# Designing a minibinder for a helix-turn-helix domain protein

The target is a helix-turn-helix domain protein from Bacillota.

Target sequence: MDYKAIGERIKQERNKMGLTQFQLAEKVDISPQYEGKIERGEKRFSFETFLNLSIALNTTLDYLAFGHRDSAKSPERLEMELLANKLSEGQISLLNDIIRAMLVHKNRD

Starting binder: SNDLEFTEETVRTYLKLRLKIIKIILKYPGSQVDAIKEVIEVFKKLAEEKPGFKKFLKKAIKGLKKVLKKYEEEEAAQ

The predicted pose of the binder on its target:
Amino acid sequence: MDYKAIGERIKQERNKMGLTQFQLAEKVDISPQYEGKIERGEKRFSFETFLNLSIALNTTLDYLAFGHRDSAKSPERLEMELLANKLSEGQISLLNDIIRAMLVHKNRD
Amino acid sequence: SNDLEFTEETVRTYLKLRLKIIKIILKYPGSQVDAIKEVIEVFKKLAEEKPGFKKFLKKAIKGLKKVLKKYEEEEAAQ
């Protein structure tokens, strides 16, 4: 994994949302110092932290992991985009409830 | 910690899991409760097949049981 490139994409997406490192760190239940190290590519982090960051930043795992390269889009991502167009509003809500239930540090109450 | 390792394989496995969740939801257009039940069974099976995902999926199953209860209560209130 290219941690410097991943950290830069996290920083860019955080800035797009108008969030400070402190605010993003709060959303994903890590220290602001740890968030800063992630963004500079200075720390390896767990998949769970990566998943929480992607959800908090409202972006995709494959974009954060691999960037905008067309060859980096997974076959699974492409099929998900096609099938997501078939979901009703209620089914989209269920999908979101399931995805949020998979968060490691999610506050469920 | 013994958390799931951040690798290309882990990312792709997770994406395959999300795709399977979407397919299950589409399989049960008339029963969100049945969709959630099948998702839970898929998570249980994957947790046994991929030890590196076991801790992650066990936590996810706990969350999914709360989602299941929410949807069961909504049906019962009808």
């Amino acid at each position: 994994m290219d941690y410097k490139a991943i950290g830069e994409r996290i920083k860019q997406e955080r800035n797009k949302m108008g969030l400070t490192q402190f605010q993003l760190a709060e959303k994903v239940d890590i220290s602001p110092q740890y968030e800063g190290k992630i963004e500079r590519g200075e720390k390896r982090f767990s998949f769970e932290t990566f998943l929480n960051l992607s959800i908090a930043l409202n972006t995709t795992l494959d974009y954060l992991a691999f960037g905008h390269r067309d060859s980096a889009k997974s076959p699974e991502r492409l099929e998900m985009e096609l099938l997501a167009n078939k979901l009703s509003e209620g089914q989209i809500s269920l999908l979101n409830d399931i995805i949020r239930a998979m968060l490691v540090h999610k506050n469920r109450d | 910690s013994n958390d799931l390792e951040f690798t290309e394989e882990t990312v792709r496995t997770y994406l395959k899991l999300r795709l399977k969740i979407i397919k299950i939801i589409l399989k049960y257009p008339g029963s969100q409760v049945d969709a959630i039940k099948e998702v839970i069974e898929v998570f249980k099976k994957l947790a046994e097949e991929k030890p590196g995902f076991k801790k992650f999926l066990k936590k996810a199953i706990k969350g999914l049981k709360k989602v299941l209860k929410k949807y069961e209560e909504e049906e019962a209130a009808q």

Every structure and outcome here comes from computed predictions of the interface, and no affinity was measured.

## The binder's helices

Q: The starting binder is our reference, and every swap is made in the binder. Its Thr10, in helix 1, rests against target Phe47. Does Thr10→Ser hurt predicted binding?

A: No, it is essentially unchanged, and the reference stands. Serine lacks threonine's methyl group and only grazes Phe47, so that contact probably contributes little.

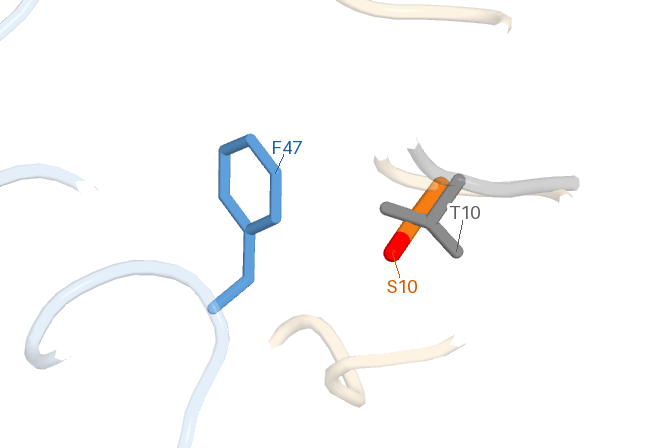
Thr10→Ser beside target Phe47, with the old side chain gray, the new one orange and the target's residues blue. In every panel, a dashed line is a polar contact in that particular model; the discussion ignores those that don't recur across predictions.

Q: Gly63, in helix 3, just brushes target Ala101. Does Gly63→Asn sacrifice predicted binding strength?

A: No, strength is preserved, but the swap is not adopted. Asparagine leans on Ala101 and hydrogen-bonds to its backbone, while binder Val67 loses target Asp97. Gain and loss may cancel.

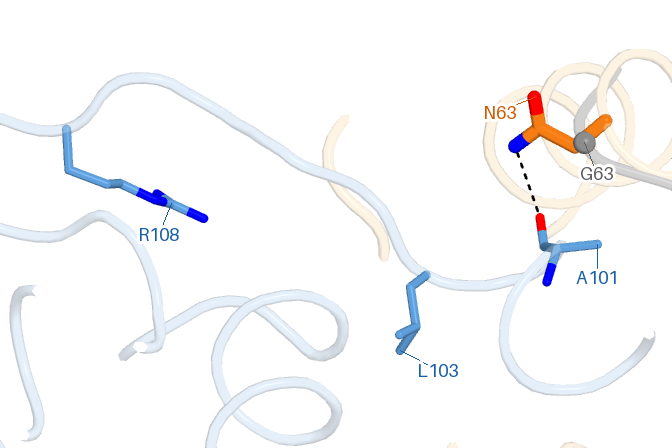
Gly63→Asn with target Ala101, Leu103 and Arg108.

Q: Ile36, in helix 2, touches target Leu94. In which direction does Ile36→Leu push predicted binding?

A: Nowhere, so the reference stays. Leucine reaches target Ile98 as well as Leu94, though binder Val67 again loses Asp97. Either hydrophobic shape seems to suit this patch.

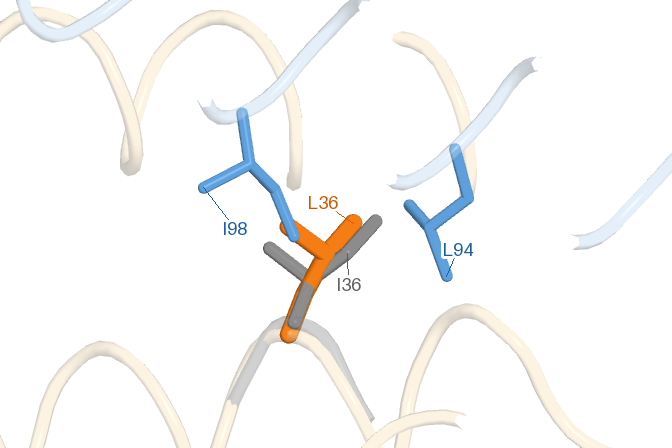
Ile36→Leu with target Leu94 and Ile98.

Q: Lys59, in helix 3, grazes target Val104. Is the Lys59→Glu design predicted to bind more strongly than the reference, or more weakly?

A: Neither; it is equivalent and is set aside. Glutamate finds no lasting partner, suggesting that this peripheral position matters little.

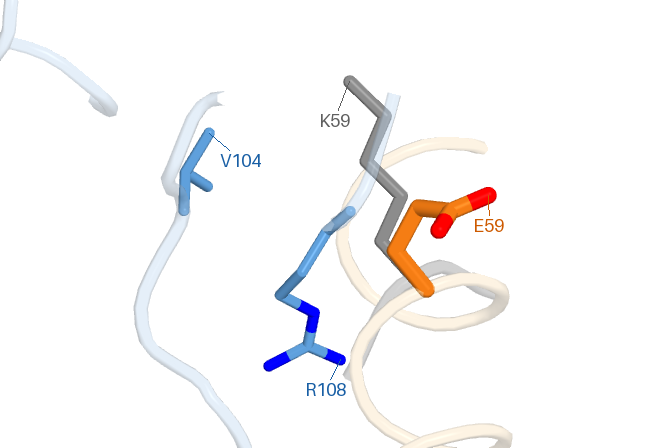
Lys59→Glu with target Val104 and Arg108.

## The N-terminal loop and its neighbors

Q: Asp3, in the binder's opening loop, touches target Ser46 and sits near the like-charged Glu48. Does Asp3→Asn hurt predicted binding?

A: No, it is essentially unchanged, and the reference holds. Asparagine keeps Ser46 and removes the charge, so any repulsion was probably mild.

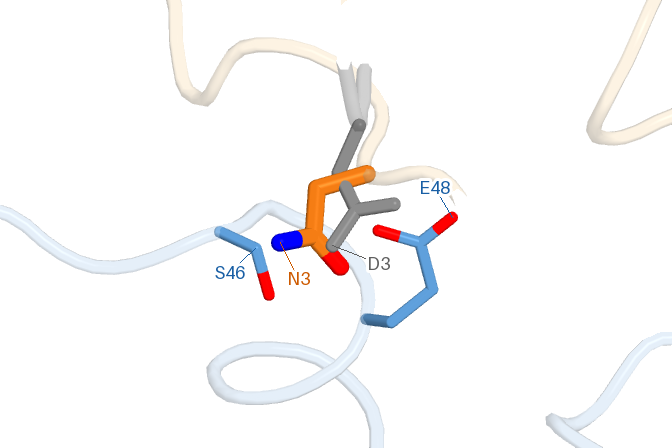
Asp3→Asn with target Ser46 and Glu48.

Q: Leu4 lies against target Phe47, and its backbone hydrogen-bonds to Phe47 and Glu48. Val11 touches target Phe47 and Phe66, Ala60 touches Met102, and Lys70 forms a salt bridge with Asp97. Do Leu4→Arg, Val11→Tyr, Ala60→Lys and Lys70→Asn together sacrifice predicted strength?

A: Yes, strength is sacrificed, and the design is dropped. Tyr11 adds target Leu61 and a hydrogen bond to Asp62, and Lys60 bonds to the backbone of Met102 and Val104. But Arg4 loses the backbone bonds, and Asn70 loses the salt bridge. Those losses may outweigh the gains, though no swap is isolated.

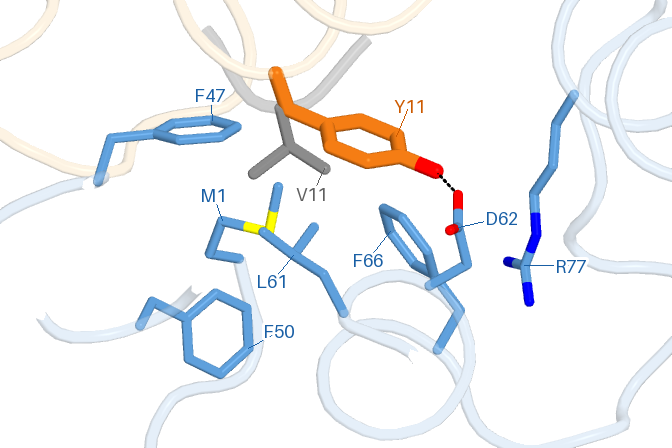
Val11→Tyr among target Phe47, Leu61, Asp62 and Phe66.

Q: Phe6, in the same loop, nestles among target Met1, Tyr3, Ile6, Phe45, Phe47 and Phe50. In which direction does Phe6→Leu push predicted binding?

A: Upward, and this design becomes the reference. Leucine gives up target Ile6, keeps the other neighbors and gains a backbone hydrogen bond to Tyr3. Nearby, binder Val11 shifts from Phe47 to Phe50. A smaller hydrophobic side chain may let the loop settle more comfortably into this aromatic pocket.

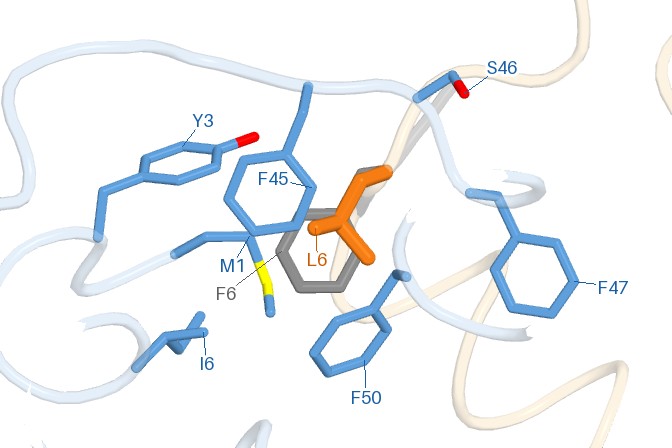
Phe6→Leu among target Met1, Tyr3, Ile6, Phe45, Phe47 and Phe50.

## Helix 1 and the surrounding interface

Q: In the new reference, Leu15 touches target Asp62 and Met80. Is the Leu15→Phe design predicted to be a stronger binder or a weaker one?

A: Neither; it is equivalent, so leucine stays. The ring also reaches target Glu76 and Arg77, but binder Leu6 loses its bond to Tyr3. Extra bulk against charged neighbors apparently buys little.

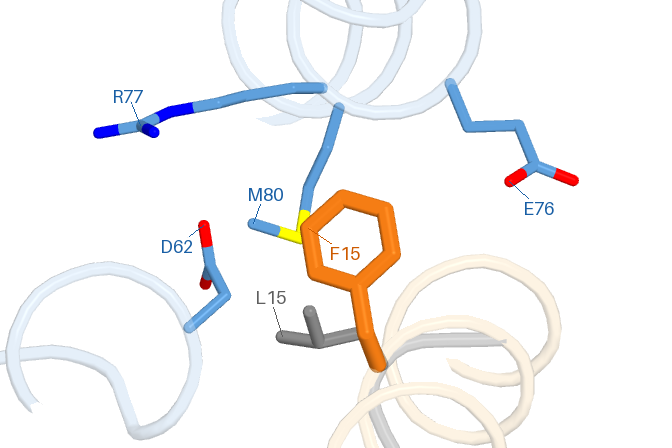
Leu15→Phe with target Asp62, Glu76, Arg77 and Met80.

Q: Leu17 grazes target Met102, Arg18 touches Met80 and Ile99, Phe43 touches Met102, and Leu64 touches Ile98 and Ala101. Do Leu17→Val, Arg18→Tyr, Phe43→Gly and Leu64→Trp hurt predicted binding?

A: No, it is essentially unchanged, and none is kept. Val17 and Gly43 are out of contact, while Tyr18 adds target Leu95, and Trp64 covers Ile98 and Met102 and bonds to the Ile98 backbone. The new rings may compensate for the one removed.

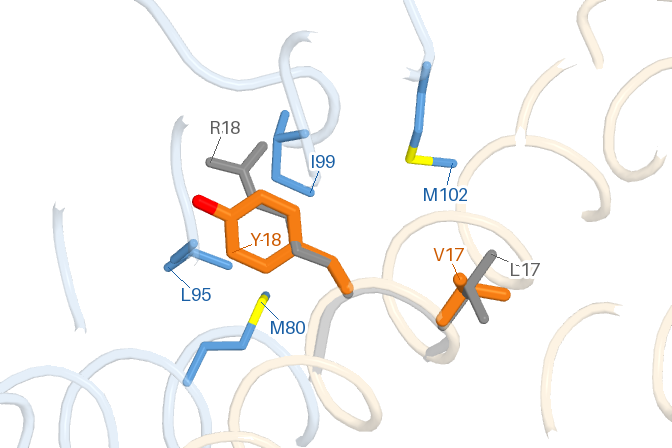
Arg18→Tyr and Leu17→Val with target Met80, Leu95, Ile99 and Met102.

Q: Leu4 holds target Phe47 and Glu48, Leu6 fills the aromatic pocket, Leu19 touches Glu76, Glu79 and Met80, and Phe43 meets Met102. Do Leu4→Glu, Leu6→Phe, Leu19→Lys and Phe43→Leu sacrifice predicted strength?

A: Yes, a great deal, and the reference stands. Glu4 keeps the backbone bond to Phe47 but no longer nestles against it, and brings negative charge near Glu48. Lys19 trades Glu76 and Met80 for Leu83 and a salt bridge to Glu79, and Leu43 loses Met102. Phe6 reverses a favorable swap, even though the Tyr3 bond survives. The cost is probably shared.

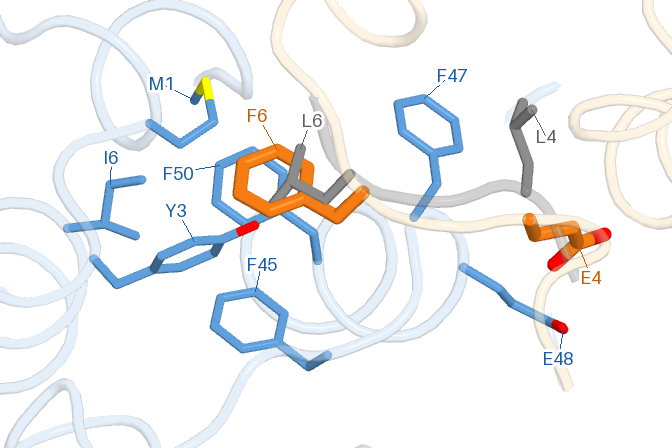
Leu6→Phe and Leu4→Glu with target Tyr3, Phe45, Phe47, Glu48 and Phe50.

Q: Leu15 touches target Asp62 and Met80; Leu26 touches Leu83, Lys86 and Leu87; Ile36 touches Leu94; and Phe56 touches Phe47, Glu48, Leu51 and Met102. In which direction do Leu15→Ile, Leu26→Val, Ile36→Thr and Phe56→Ile push predicted binding?

A: Nowhere, and the reference is retained. Ile15 loses Met80, Ile56 loses Leu51, and Val26 and Thr36 only skim the target. Small gains elsewhere, such as binder Val11 reaching target Leu61, do not clearly explain this tolerance.

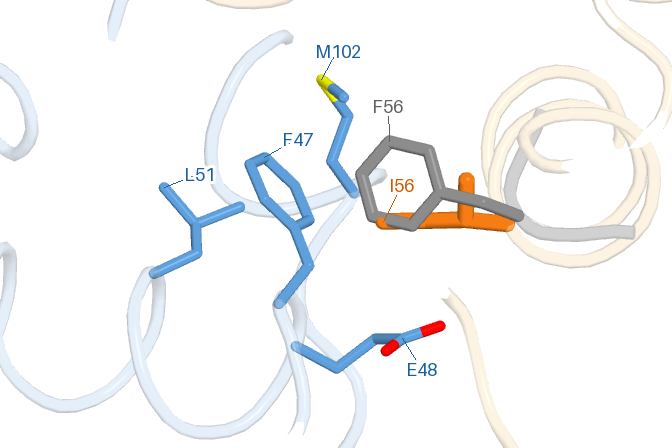
Phe56→Ile with target Phe47, Glu48, Leu51 and Met102.

Q: Glu8 touches target Phe66, Leu26 lies along Leu83, Lys86 and Leu87, and Val39 and Phe43 meet Ile98 and Met102, respectively. With Glu8→Leu, Leu26→Phe, Val39→Ala and Phe43→Leu, is the predicted binder stronger or weaker?

A: Weaker, so the swaps are discarded. Leu8 and Phe26 keep the old partners, but Ala39 and Leu43 lose theirs, and binder Ile22 loses target Leu87. Thinner coverage of Ile98 and Met102 may be responsible, since here no tryptophan at position 64 makes up for it.

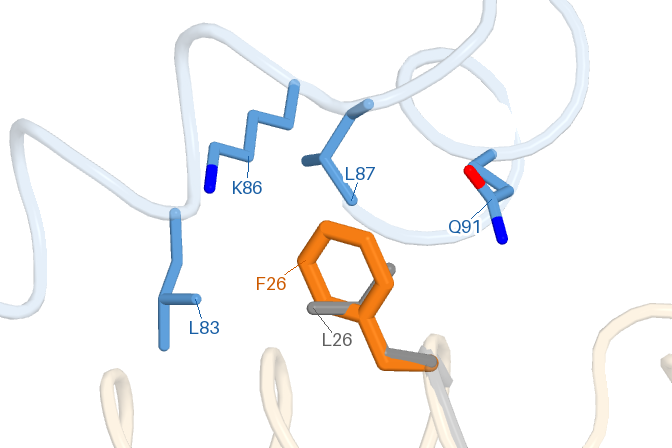
Leu26→Phe with target Leu83, Lys86, Leu87 and Gln91.

Q: Glu5 forms a salt bridge with target Arg44, Arg12 touches Phe66 near the like-charged Arg69, Lys16 touches Glu76, and Lys23 pairs with Glu79 and touches Leu83. Do Glu5→Val, Arg12→Gln, Lys16→Asn and Lys23→Phe hurt predicted binding?

A: No, it is essentially unchanged, and the reference stays. Val5, Gln12 and Asn16 make only glancing contacts, and Phe23 moves to target Leu82. Both salt bridges vanish, although binder Arg18 takes over Glu79. These charge pairs seem replaceable.

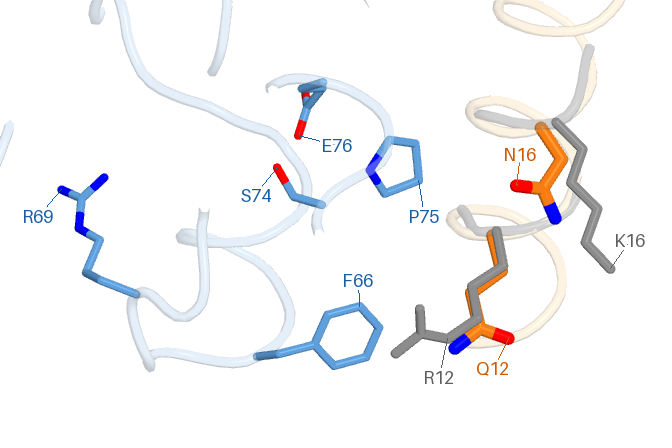
Arg12→Gln and Lys16→Asn with target Phe66, Arg69, Pro75 and Glu76.

Q: Asp3 now lies against target Glu48, Glu8 touches Phe66, Arg18 touches Met80 and Ile99, and Gln32 touches Leu94 and bonds to the Gly90 backbone. Do Asp3→Glu, Glu8→Pro, Arg18→Glu and Gln32→His sacrifice predicted strength?

A: No, strength improves, and this design becomes the reference. Glu3 touches Ser46 instead of Glu48, Pro8 adds target Met1, Glu18 keeps the same partners, and His32 rests on Gly90 and Leu94 without the hydrogen bond. Binder Ile25 also gains target Ile98. Proline often suits the start of a helix and may steady this one, but no single swap can be credited.

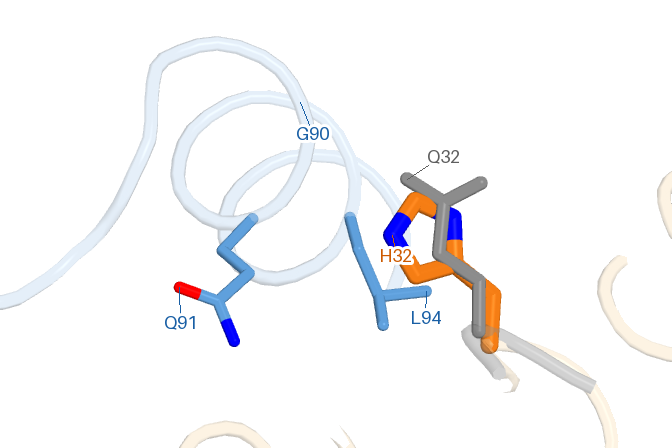
Gln32→His with target Gly90, Gln91 and Leu94.

Q: Leu6 occupies the pocket by target Tyr3, Pro8 touches Met1 and Phe66, Glu18 touches Met80 and Ile99, and His32 touches Gly90 and Leu94. In which direction do Leu6→Phe, Pro8→Glu, Glu18→Arg and His32→Gln push predicted binding?

A: Downward, so the reference holds. Gln32 regains its hydrogen bond, but Phe6 lacks the bond to Tyr3, Glu8 loses Met1, and Arg18 loses Met80. This is the starting binder with only Asp3→Glu, which suggests that Glu3 alone cannot account for the progress.

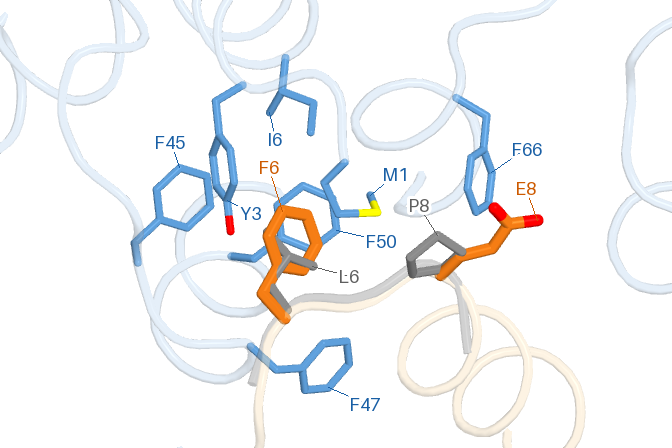
Leu6→Phe and Pro8→Glu with target Met1, Tyr3, Phe47, Phe50 and Phe66.

## The rim of the interface

Q: Lys59 now rests against target Val104. Is the Lys59→Arg design predicted to be stronger than the reference, or weaker?

A: Neither; it is equivalent and is not adopted. Arginine keeps Val104 and adds a salt bridge to target Glu48. Since glutamate was also tolerated here, charge at this position seems unimportant.

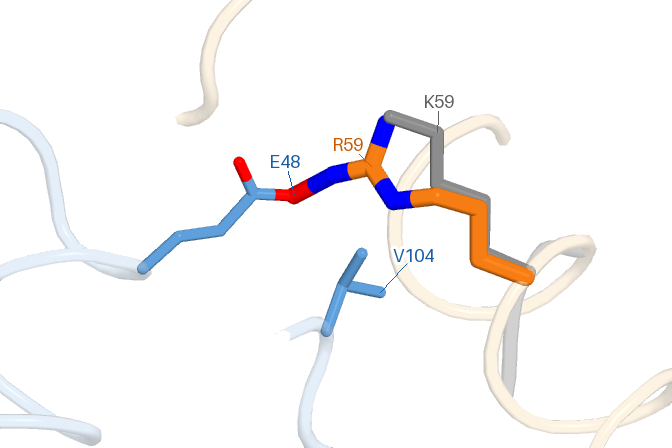
Lys59→Arg with target Glu48 and Val104.

Q: Lys20, in helix 1, has no regular partner on the target. Does Lys20→Arg hurt predicted binding?

A: No, it is essentially unchanged, and lysine stays. Arginine keeps the charge and likewise stays clear of the target, which probably explains the result.

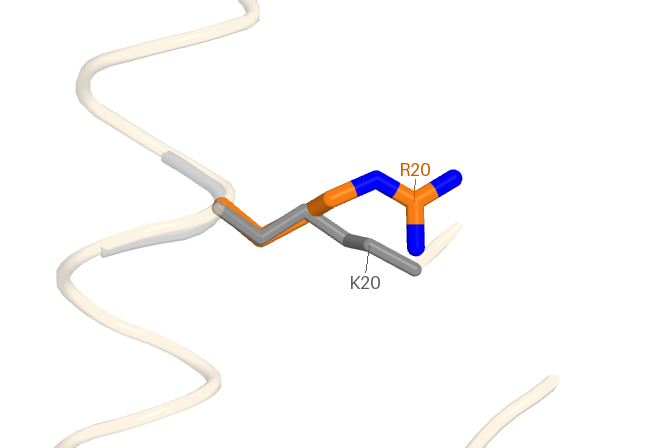
Lys20→Arg, with no target residue close enough to be drawn.

## Around target Phe47

Q: Glu3 touches target Ser46, Leu6 sits in the aromatic pocket, Tyr14 spans Phe47, Leu51, Leu61 and Met102, and Phe43 meets Met102. Do Glu3→Asp, Leu6→Tyr, Tyr14→Arg and Phe43→Gly sacrifice predicted strength?

A: Yes, severely, and the design is dropped. Asp3 and Gly43 lose contact, Tyr6 loses Tyr3 and Phe45, and Arg14 merely brushes Phe47. Binder Leu4 also lets go of Phe47. Asp3 and Gly43 have been tolerated before, so the likelier causes are a bulky, polar-tipped ring in the pocket and a charge on the hydrophobic patch.

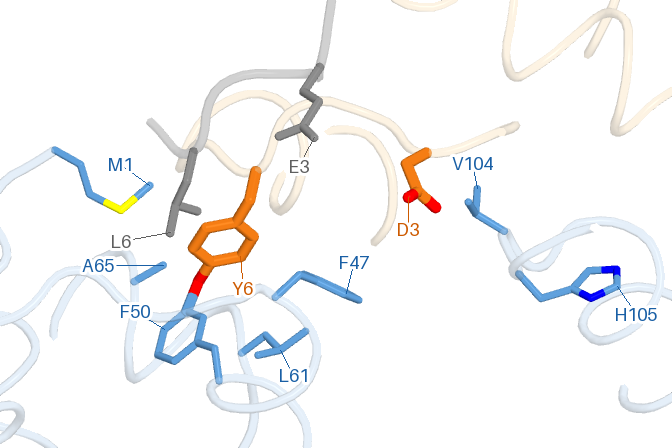
Leu6→Tyr and Glu3→Asp with target Met1, Phe47 and Phe50.

Q: Leu6 and Tyr14 lie against target Phe47 and its neighbors. Ile25 touches target Gln91, Leu94, Leu95 and Ile98, and Lys70 pairs with Asp97. In which direction do Leu6→Phe, Tyr14→Met, Ile25→Trp and Lys70→Val push predicted binding?

A: Sharply downward, and the reference stands. Trp25 keeps its partners and adds a hydrogen bond to the Gln91 backbone. However, Phe6 loses the Tyr3 bond, Met14 retains only Phe47, and Val70 loses the salt bridge. Both designs lacking Tyr14 fall steeply, hinting that its broad ring matters, though both also change position 6.

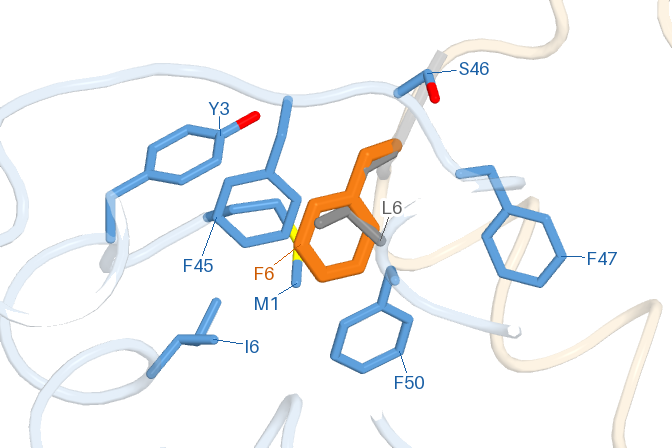
Leu6→Phe among target Met1, Tyr3, Ile6, Phe45, Phe47 and Phe50.

## What the target wants

The best design overall carries Asp3→Glu, Phe6→Leu, Glu8→Pro, Arg18→Glu and Gln32→His. It is predicted to bind better than the starting binder, with a confidently modelled interface.

Final binder: SNELELTPETVRTYLKLELKIIKIILKYPGSHVDAIKEVIEVFKKLAEEKPGFKKFLKKAIKGLKKVLKKYEEEEAAQ

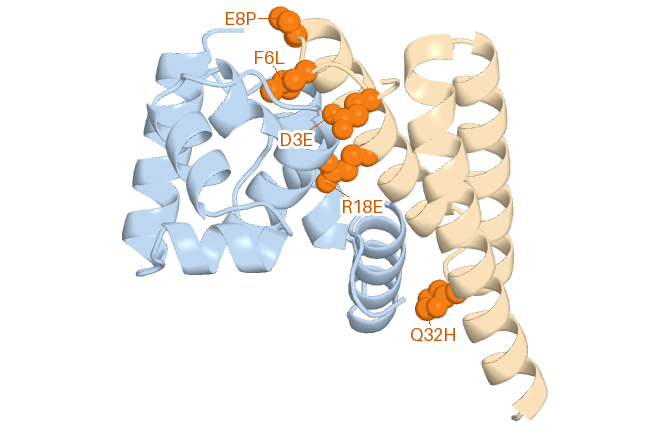
The final complex, with the target pale blue, the binder pale orange and the side chains that differ from the start as orange spheres.

The predictions favor a close hydrophobic fit around target Phe47. Leucine at binder position 6 has the clearest support, beating phenylalanine in a single swap. Leu4, with its backbone bond to Phe47, and Tyr14, spanning Phe47, Leu51, Leu61 and Met102, also look worth keeping, though they were changed only alongside other residues.

Farther along, the modelled interface rests on nonpolar side chains. Binder Leu19 and Ile22 cover target Met80, Ile25 covers Leu94, Leu95 and Ile98, and Val39, Phe43 and Leu64 cover Ile98 or Met102. Glu3, Pro8, Glu18 and His32 are favored as a set. Both designs that lost binder Lys70's salt bridge to target Asp97 fared worse, so a positive charge there looks prudent.

The predictions argue against aromatic rings at binder position 6, charges at positions 4 and 14, and stripping coverage from target Ile98 and Met102 without replacing it. Binder positions 10, 15, 20, 36, 59 and 63 tolerate the swaps tried, and a new hydrogen bond or salt bridge at the rim brings no predicted gain by itself.